Mutating a minibinder against a Selenomonas ruminantium DUF1659 protein

The target was the DUF1659 domain-containing protein from Selenomonas ruminantium.

Target sequence: MATRMNPVTKLQIKVVIGTDPKGKDQLACRSYTVSSDLADADVLSIGSKLAALQNYPVHAICRQDDATLAE

Starting binder sequence: SEKELIELFDSNGISKELQEQILEVHLLMIIHFDKSEDTFKENLISLYDIIAERIGNDSPEFKEELVKLMLEYARSVFNQ

Predicted starting complex, target first:
Amino acid sequence: MATRMNPVTKLQIKVVIGTDPKGKDQLACRSYTVSSDLADADVLSIGSKLAALQNYPVHAICRQDDATLAE
Amino acid sequence: SEKELIELFDSNGISKELQEQILEVHLLMIIHFDKSEDTFKENLISLYDIIAERIGNDSPEFKEELVKLMLEYARSVFNQ
């Protein structure tokens, strides 16, 4: 039976920092290591409060989970 | 201490509204972010980068003092 070991969760704030001459959005990503047991709603809420500290338009609040699989 | 953080914010021209938002985020980081000291310090440096961009002031003295005070306050909470 496989299990997740040593989970790492990243809260990511992706913001629009400009556009290139072709009109494609240029993004910056700010990443924070957070508790892996946070619910998605809490990650979104915290990420939104972090994003409110800065003036760039928010592209997305993302969650990224990484873990080792073992039995 | 919180008092020292507020004095630092005042010295750098940060509005009271922005100070309140920063302090709320700092508390959420203490509660919900990874507690390992190296990782928490990295998260604080990332927060500093946001603040520096917002206020248009990137000084090594401000960065160093902010990260130091936020770490000290977090350690006092972690020990409770």
């Amino acid at each position: 039976m496989a299990t997740r070991m040593n989970p790492v969760t990243k809260l990511q704030i992706k913001v629009v920092i400009g556009t290139d001459p072709k009109g494609k959005d240029q993004l910056a990503c700010r990443s924070y290591t957070v508790s892996s047991d946070l619910a998605d709603a809490d990650v979104l809420s915290i990420g939104s409060k972090l994003a409110a500290l800065q003036n760039y338009p928010v592209h997305a609040i993302c969650r990224q989970d990484d873990a080792t699989l073992a039995e | 201490s919180e008092k020292e953080l507020i004095e630092l914010f005042d010295s750098n021209g940060i509005s009271k509204e922005l100070q309140e938002q920063i302090l709320e985020v700092h508390l959420l980081m203490i509660i919900h972010f990874d507690k390992s000291e190296d990782t928490f310090k990295e998260n604080l440096i990332s927060l500093y980068d946001i603040i520096a961009e917002r206020i248009g002031n990137d000084s090594p003295e401000f960065k160093e003092e902010l990260v130091k005070l936020m770490l000290e306050y977090a350690r006092s909470v972690f020990n409770q």

All complexes were modelled and all binding outcomes predicted from them, not measured.

1. The first variant changed the binder's E to Q at position 24, N to M at 43, I to A at 50 and E to D at 53. The predicted effect was negative. Positions 24 and 53 lost their salt bridges to target K49 and R30, position 43 lost a hydrogen bond to the backbone of target T33, and the small alanine no longer reached target L53 or Q54. Any of these losses could have contributed.

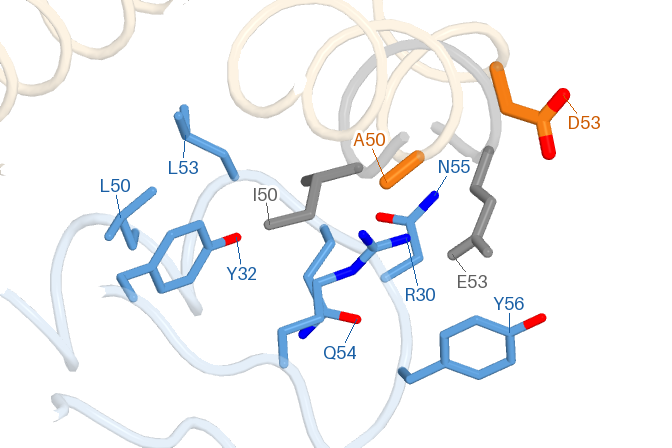
I to A at 50 and E to D at 53 near target R30 and L53, with old side chains gray, new ones orange and target residues blue. Here and below, any dashes link polar atoms that lie close in one sampled model; some don't hold up in repeat predictions, and the text doesn't count them.

2. Changing L to K at position 18, F to Y at 33, N to D at 43 and I to R at 50 made the modelled interaction much weaker. No reliable complex emerged to explain why. Binder F33 and I50 had touched target I46 and L53, respectively, and these nonpolar groups may suit a hydroxyl or a charge poorly.

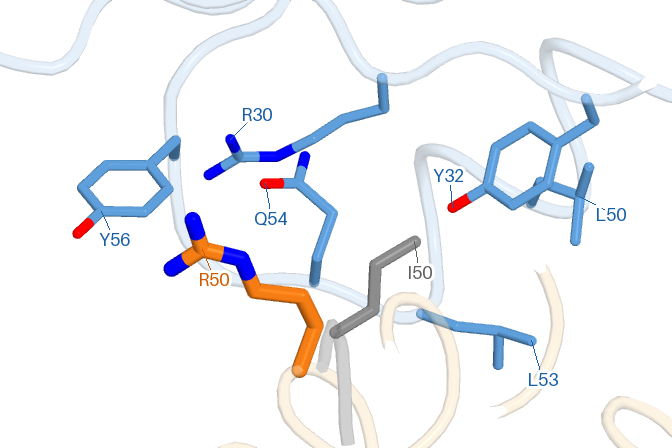
I to R at 50 near target R30, Y32 and L53.

3. A single mutation of the starting binder, V to I at position 25, was predicted to boost binding. This helix 2 residue still lay against target K49, L50 and L53, where the extra methyl group probably improved the fit. Binder Q21 and E53 also gained contacts with target L53 and Y56, respectively. This variant became the working design.

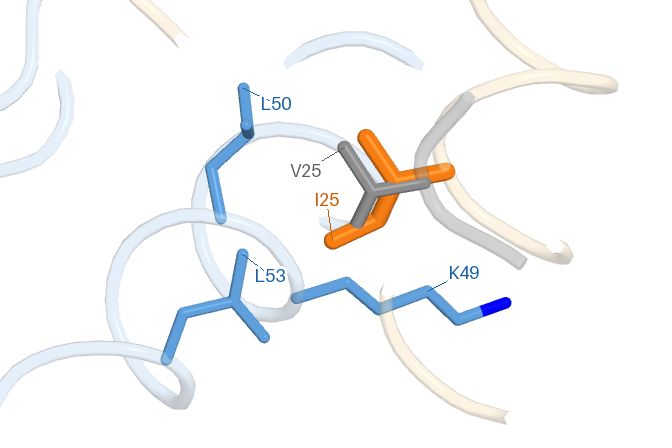
V to I at 25 beside target K49, L50 and L53.

4. The next variant combined L to D at position 28, S to D at 46, L to F at 47 and E to K at 53. The modelled interaction got stronger. Binder D28 and D46 formed new salt bridges with target K49 and R30, and the larger F47 rested on target L50 and L53, which leucine had only grazed. These gains apparently outweighed the change at 53, which traded a salt bridge to target R30 for a nearby like charge and lost contact with target Y56. All four mutations were kept.

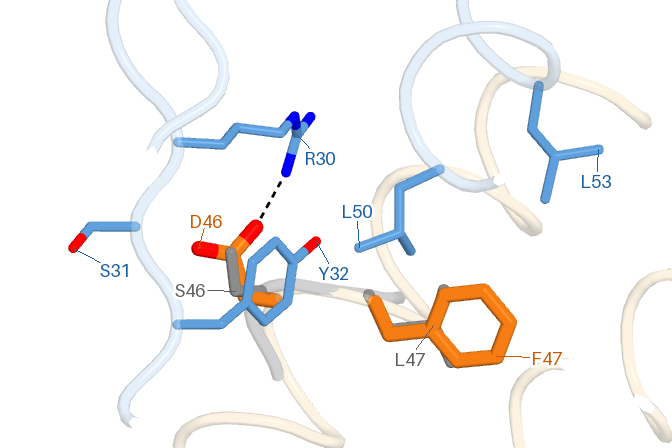
S to D at 46 and L to F at 47 near target R30, Y32, L50 and L53.

5. For H to N at position 32, T to S at 39 and D to E at 49, the predicted effect was strongly negative. Binder N32 kept histidine's contacts, but S39 only brushed target T33. The longer E49 lost the salt bridge to target R30 despite its unchanged charge, and binder D46 lost a backbone hydrogen bond to that arginine. A looser hold on it may explain part of the drop.

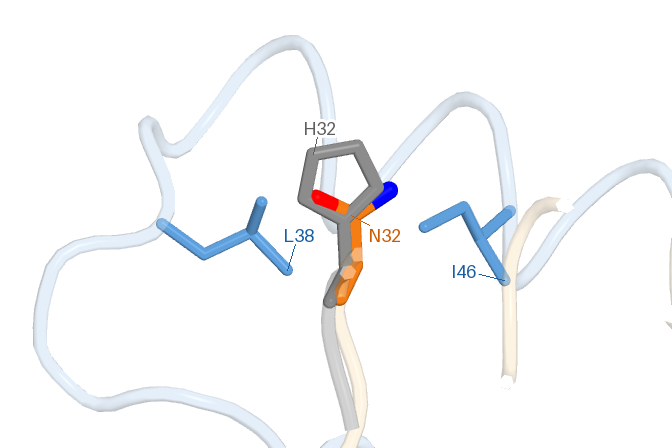
H to N at 32 beside target L38 and I46.

6. Mutating D to T at position 46, D to Y at 49 and I to D at 50, all in helix 3, was predicted to diminish binding. Positions 46 and 49 gave up their salt bridges to target R30. Binder D50 supplied a replacement but lost the nonpolar contact with target L53, apparently a poor exchange.

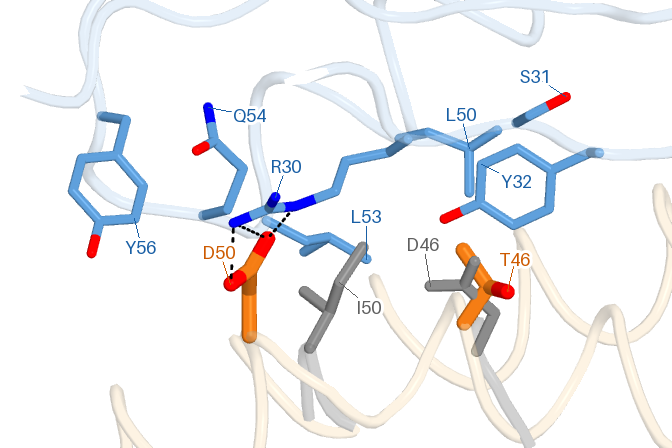
I to D at 50 and D to T at 46 near target R30, Y32 and L53.

7. With E to D at position 24, N to S at 43 and Y to R at 73, the predicted effect was positive. The shorter binder D24 retained the salt bridge to target K49, while S43 stayed against target Y32 but lost the hydrogen bond to target T33. Position 73, in helix 4, had no lasting target contact before or after. The contacts did not explain the gain. All three mutations entered the working design.

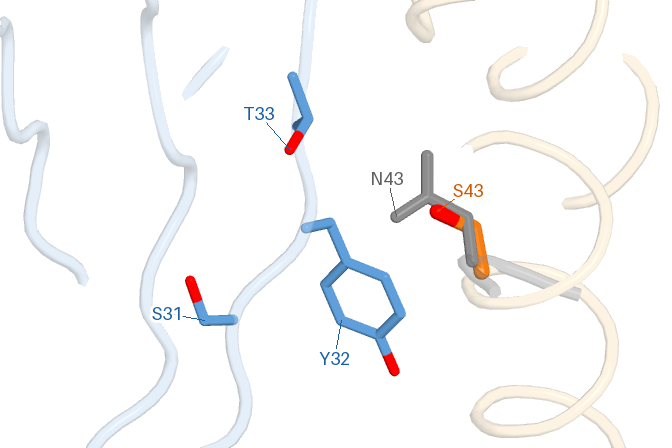
N to S at 43 beside target S31, Y32 and T33.

8. Together, H to Q at position 32, F to I at 33 and T to Q at 39 were predicted to diminish binding sharply. The binder could not be placed with confidence. Its H32 and F33 had both covered target I46, with H32 also bonded backbone to backbone with target S35, so reshaping this pair may have unsettled an anchor.

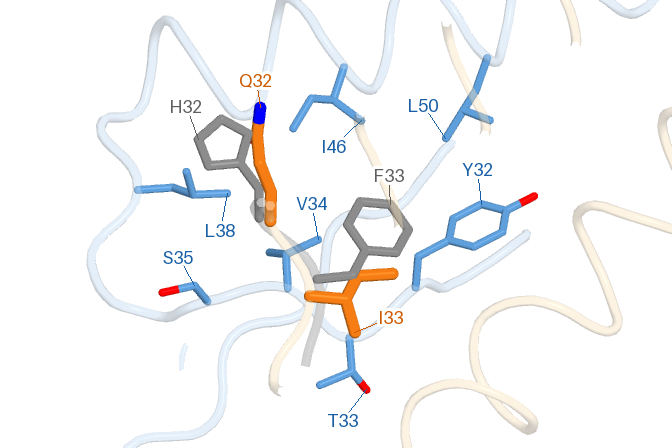
H to Q at 32 and F to I at 33 near target Y32, V34, L38 and I46.

9. Another variant carried L to F at position 18, D to L at 24, F to L at 33 and D to L at 49. The modelled interaction became far weaker, with no dependable arrangement of the chains. Leucine could not reproduce the aspartates' salt bridges to target K49 and R30, and may have filled the space of binder F33 poorly.

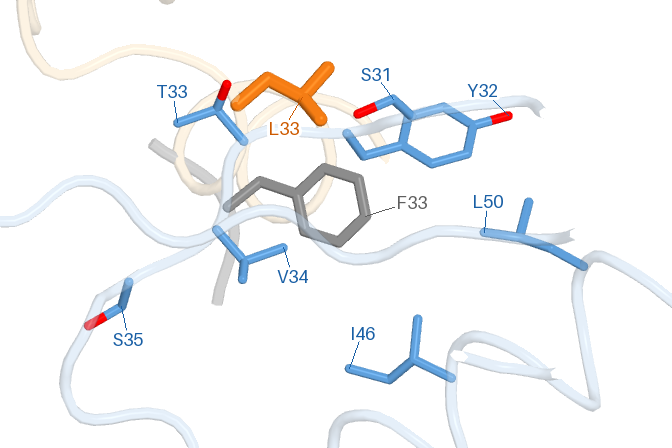
F to L at 33, overlaid on the working design's pose, near target Y32, V34 and I46.

10. Changing D to W at position 28, S to F at 43 and R to L at 54 had a large negative predicted effect and left the complex uncertain. The mutations removed a charge paired with target K49 and a side chain that could donate a hydrogen bond to the backbone of target L53. The bulky rings may also have crowded the interface.

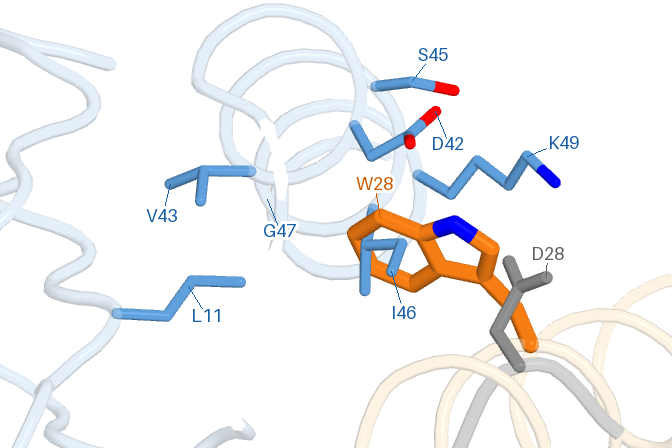
D to W at 28, overlaid on the working design's pose, near target I46 and K49.

11. After F to I at position 33, D to Y at 34 and I to F at 50, the modelled interaction was much weaker. There was no trustworthy complex to inspect. Binder D34 had paired its backbone with target T33, and I50 had fitted against target R30 and L53, so either region could have been disturbed.

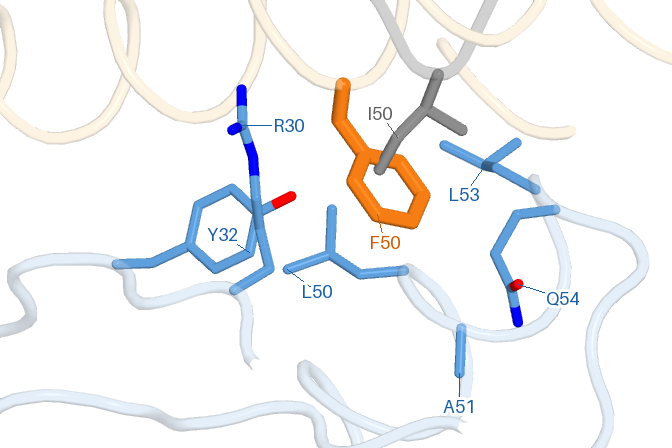
I to F at 50 near target R30, Y32 and L53.

12. On its own, R to I at position 54 was predicted to diminish binding greatly, and the binder's placement became uncertain. The arginine, in helix 3, had hydrogen-bonded to the backbone of target L53. Isoleucine's shorter side chain has no donor, which suggests that this polar link mattered and that its loss also hurt variant 10.

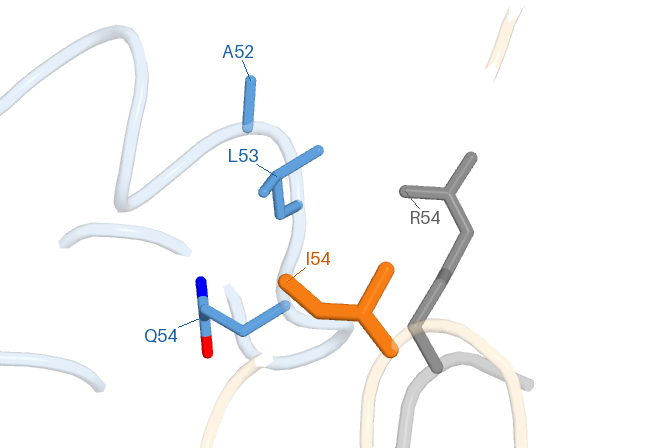
R to I at 54, overlaid on the working design's pose, beside target A52, L53 and Q54.

13. The mutations D to E at position 28, S to G at 43, D to N at 46 and I to L at 50 came next. Their predicted effect was strongly negative. Binder E28 and L50 preserved the earlier contacts, but G43 scarcely reached target Y32. Neutral N46 made a hydrogen bond to target R30 in place of a salt bridge, and binder D49 lost its bridge too. Binder I25 and F33 also lost contact with target L53 and I46, respectively, suggesting a broader loosening.

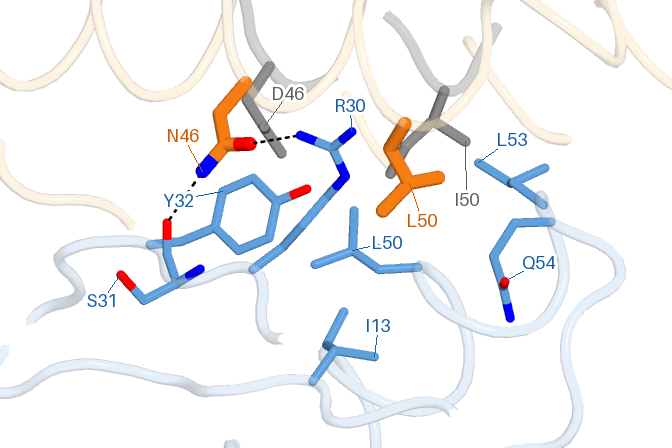
I to L at 50 and D to N at 46 near target R30, S31, Y32 and L53.

14. Combining F to N at position 33, F to Y at 47 and I to L at 50 greatly weakened the modelled interaction. Binder Y47 kept the ring's contacts, and L50 touched target Y32 instead of R30. The small, polar N33 abandoned target Y32, V34 and I46, and its neighbors lost their backbone hydrogen bonds to target S35 and T33. The F33 ring had plausibly held this loop in place.

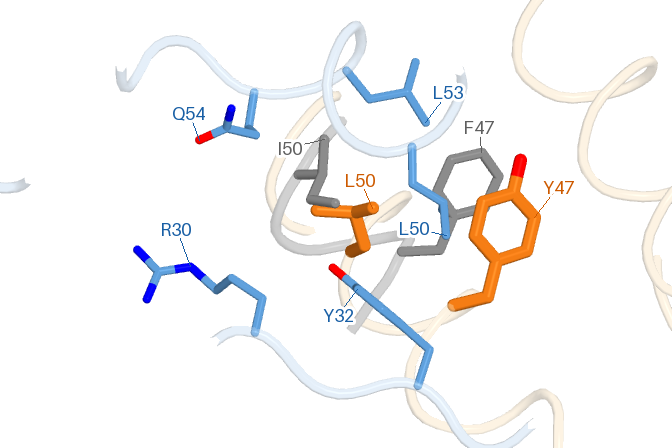
I to L at 50 and F to Y at 47 near target Y32, L50 and L53.

15. Mutating I to K at position 31 left predicted binding about the same. Neither residue made steady contact with the target from this helix 2 position, which probably explains why a charge was tolerated. The working design kept isoleucine.

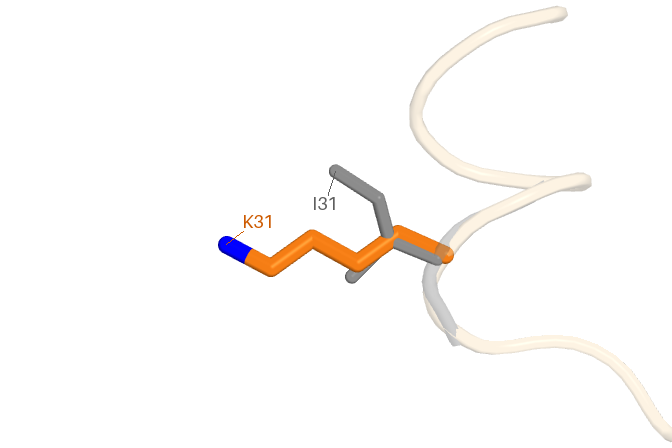
I to K at 31, with no target residue close enough to draw.

16. For G to D at position 56, the predicted effect was essentially neutral. This binder loop position had no lasting target contact with either residue, and the mutation was not kept.

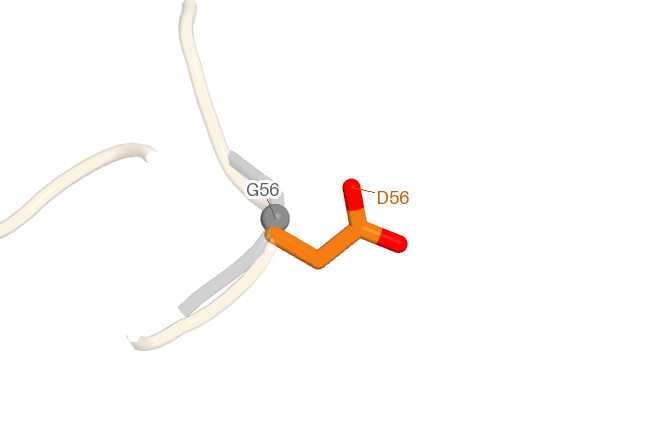
G to D at 56, with no target residue near enough to show.

The best design was variant 7, which also carried the mutations of variants 3 and 4. Its interface was modelled with confidence, and its predicted binding was far stronger than the starting binder's.

Final binder sequence: SEKELIELFDSNGISKELQEQILDIHLDMIIHFDKSEDTFKESLIDFYDIIAKRIGNDSPEFKEELVKLMLERARSVFNQ

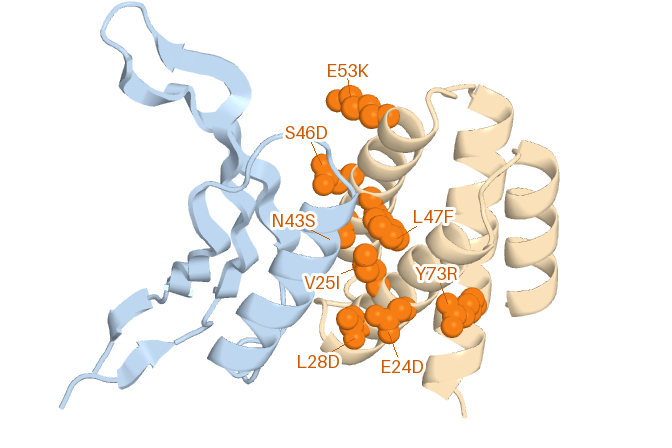
The final complex, with the target pale blue, the binder pale orange and side chains that differ from the start as orange spheres.

The predictions favored a binder that covered target L50 and L53 with nonpolar side chains, namely I25, F47 and I50. Around that patch they favored aspartates, at 24 and 28 for target K49 and at 46 and 49 for target R30. They also favored keeping binder F33 against target Y32, V34 and I46, flanked by the backbone bonds of binder H32 and D34, and keeping binder R54 to reach the target backbone.

Among these positions, only 25 and 54 were tested alone, so the other preferences are inferences from combined mutations. With that caution, the predictions argued against removing the acidic partners of target R30 and K49, making binder position 54 nonpolar, or replacing binder F33 or I50, even with similar side chains.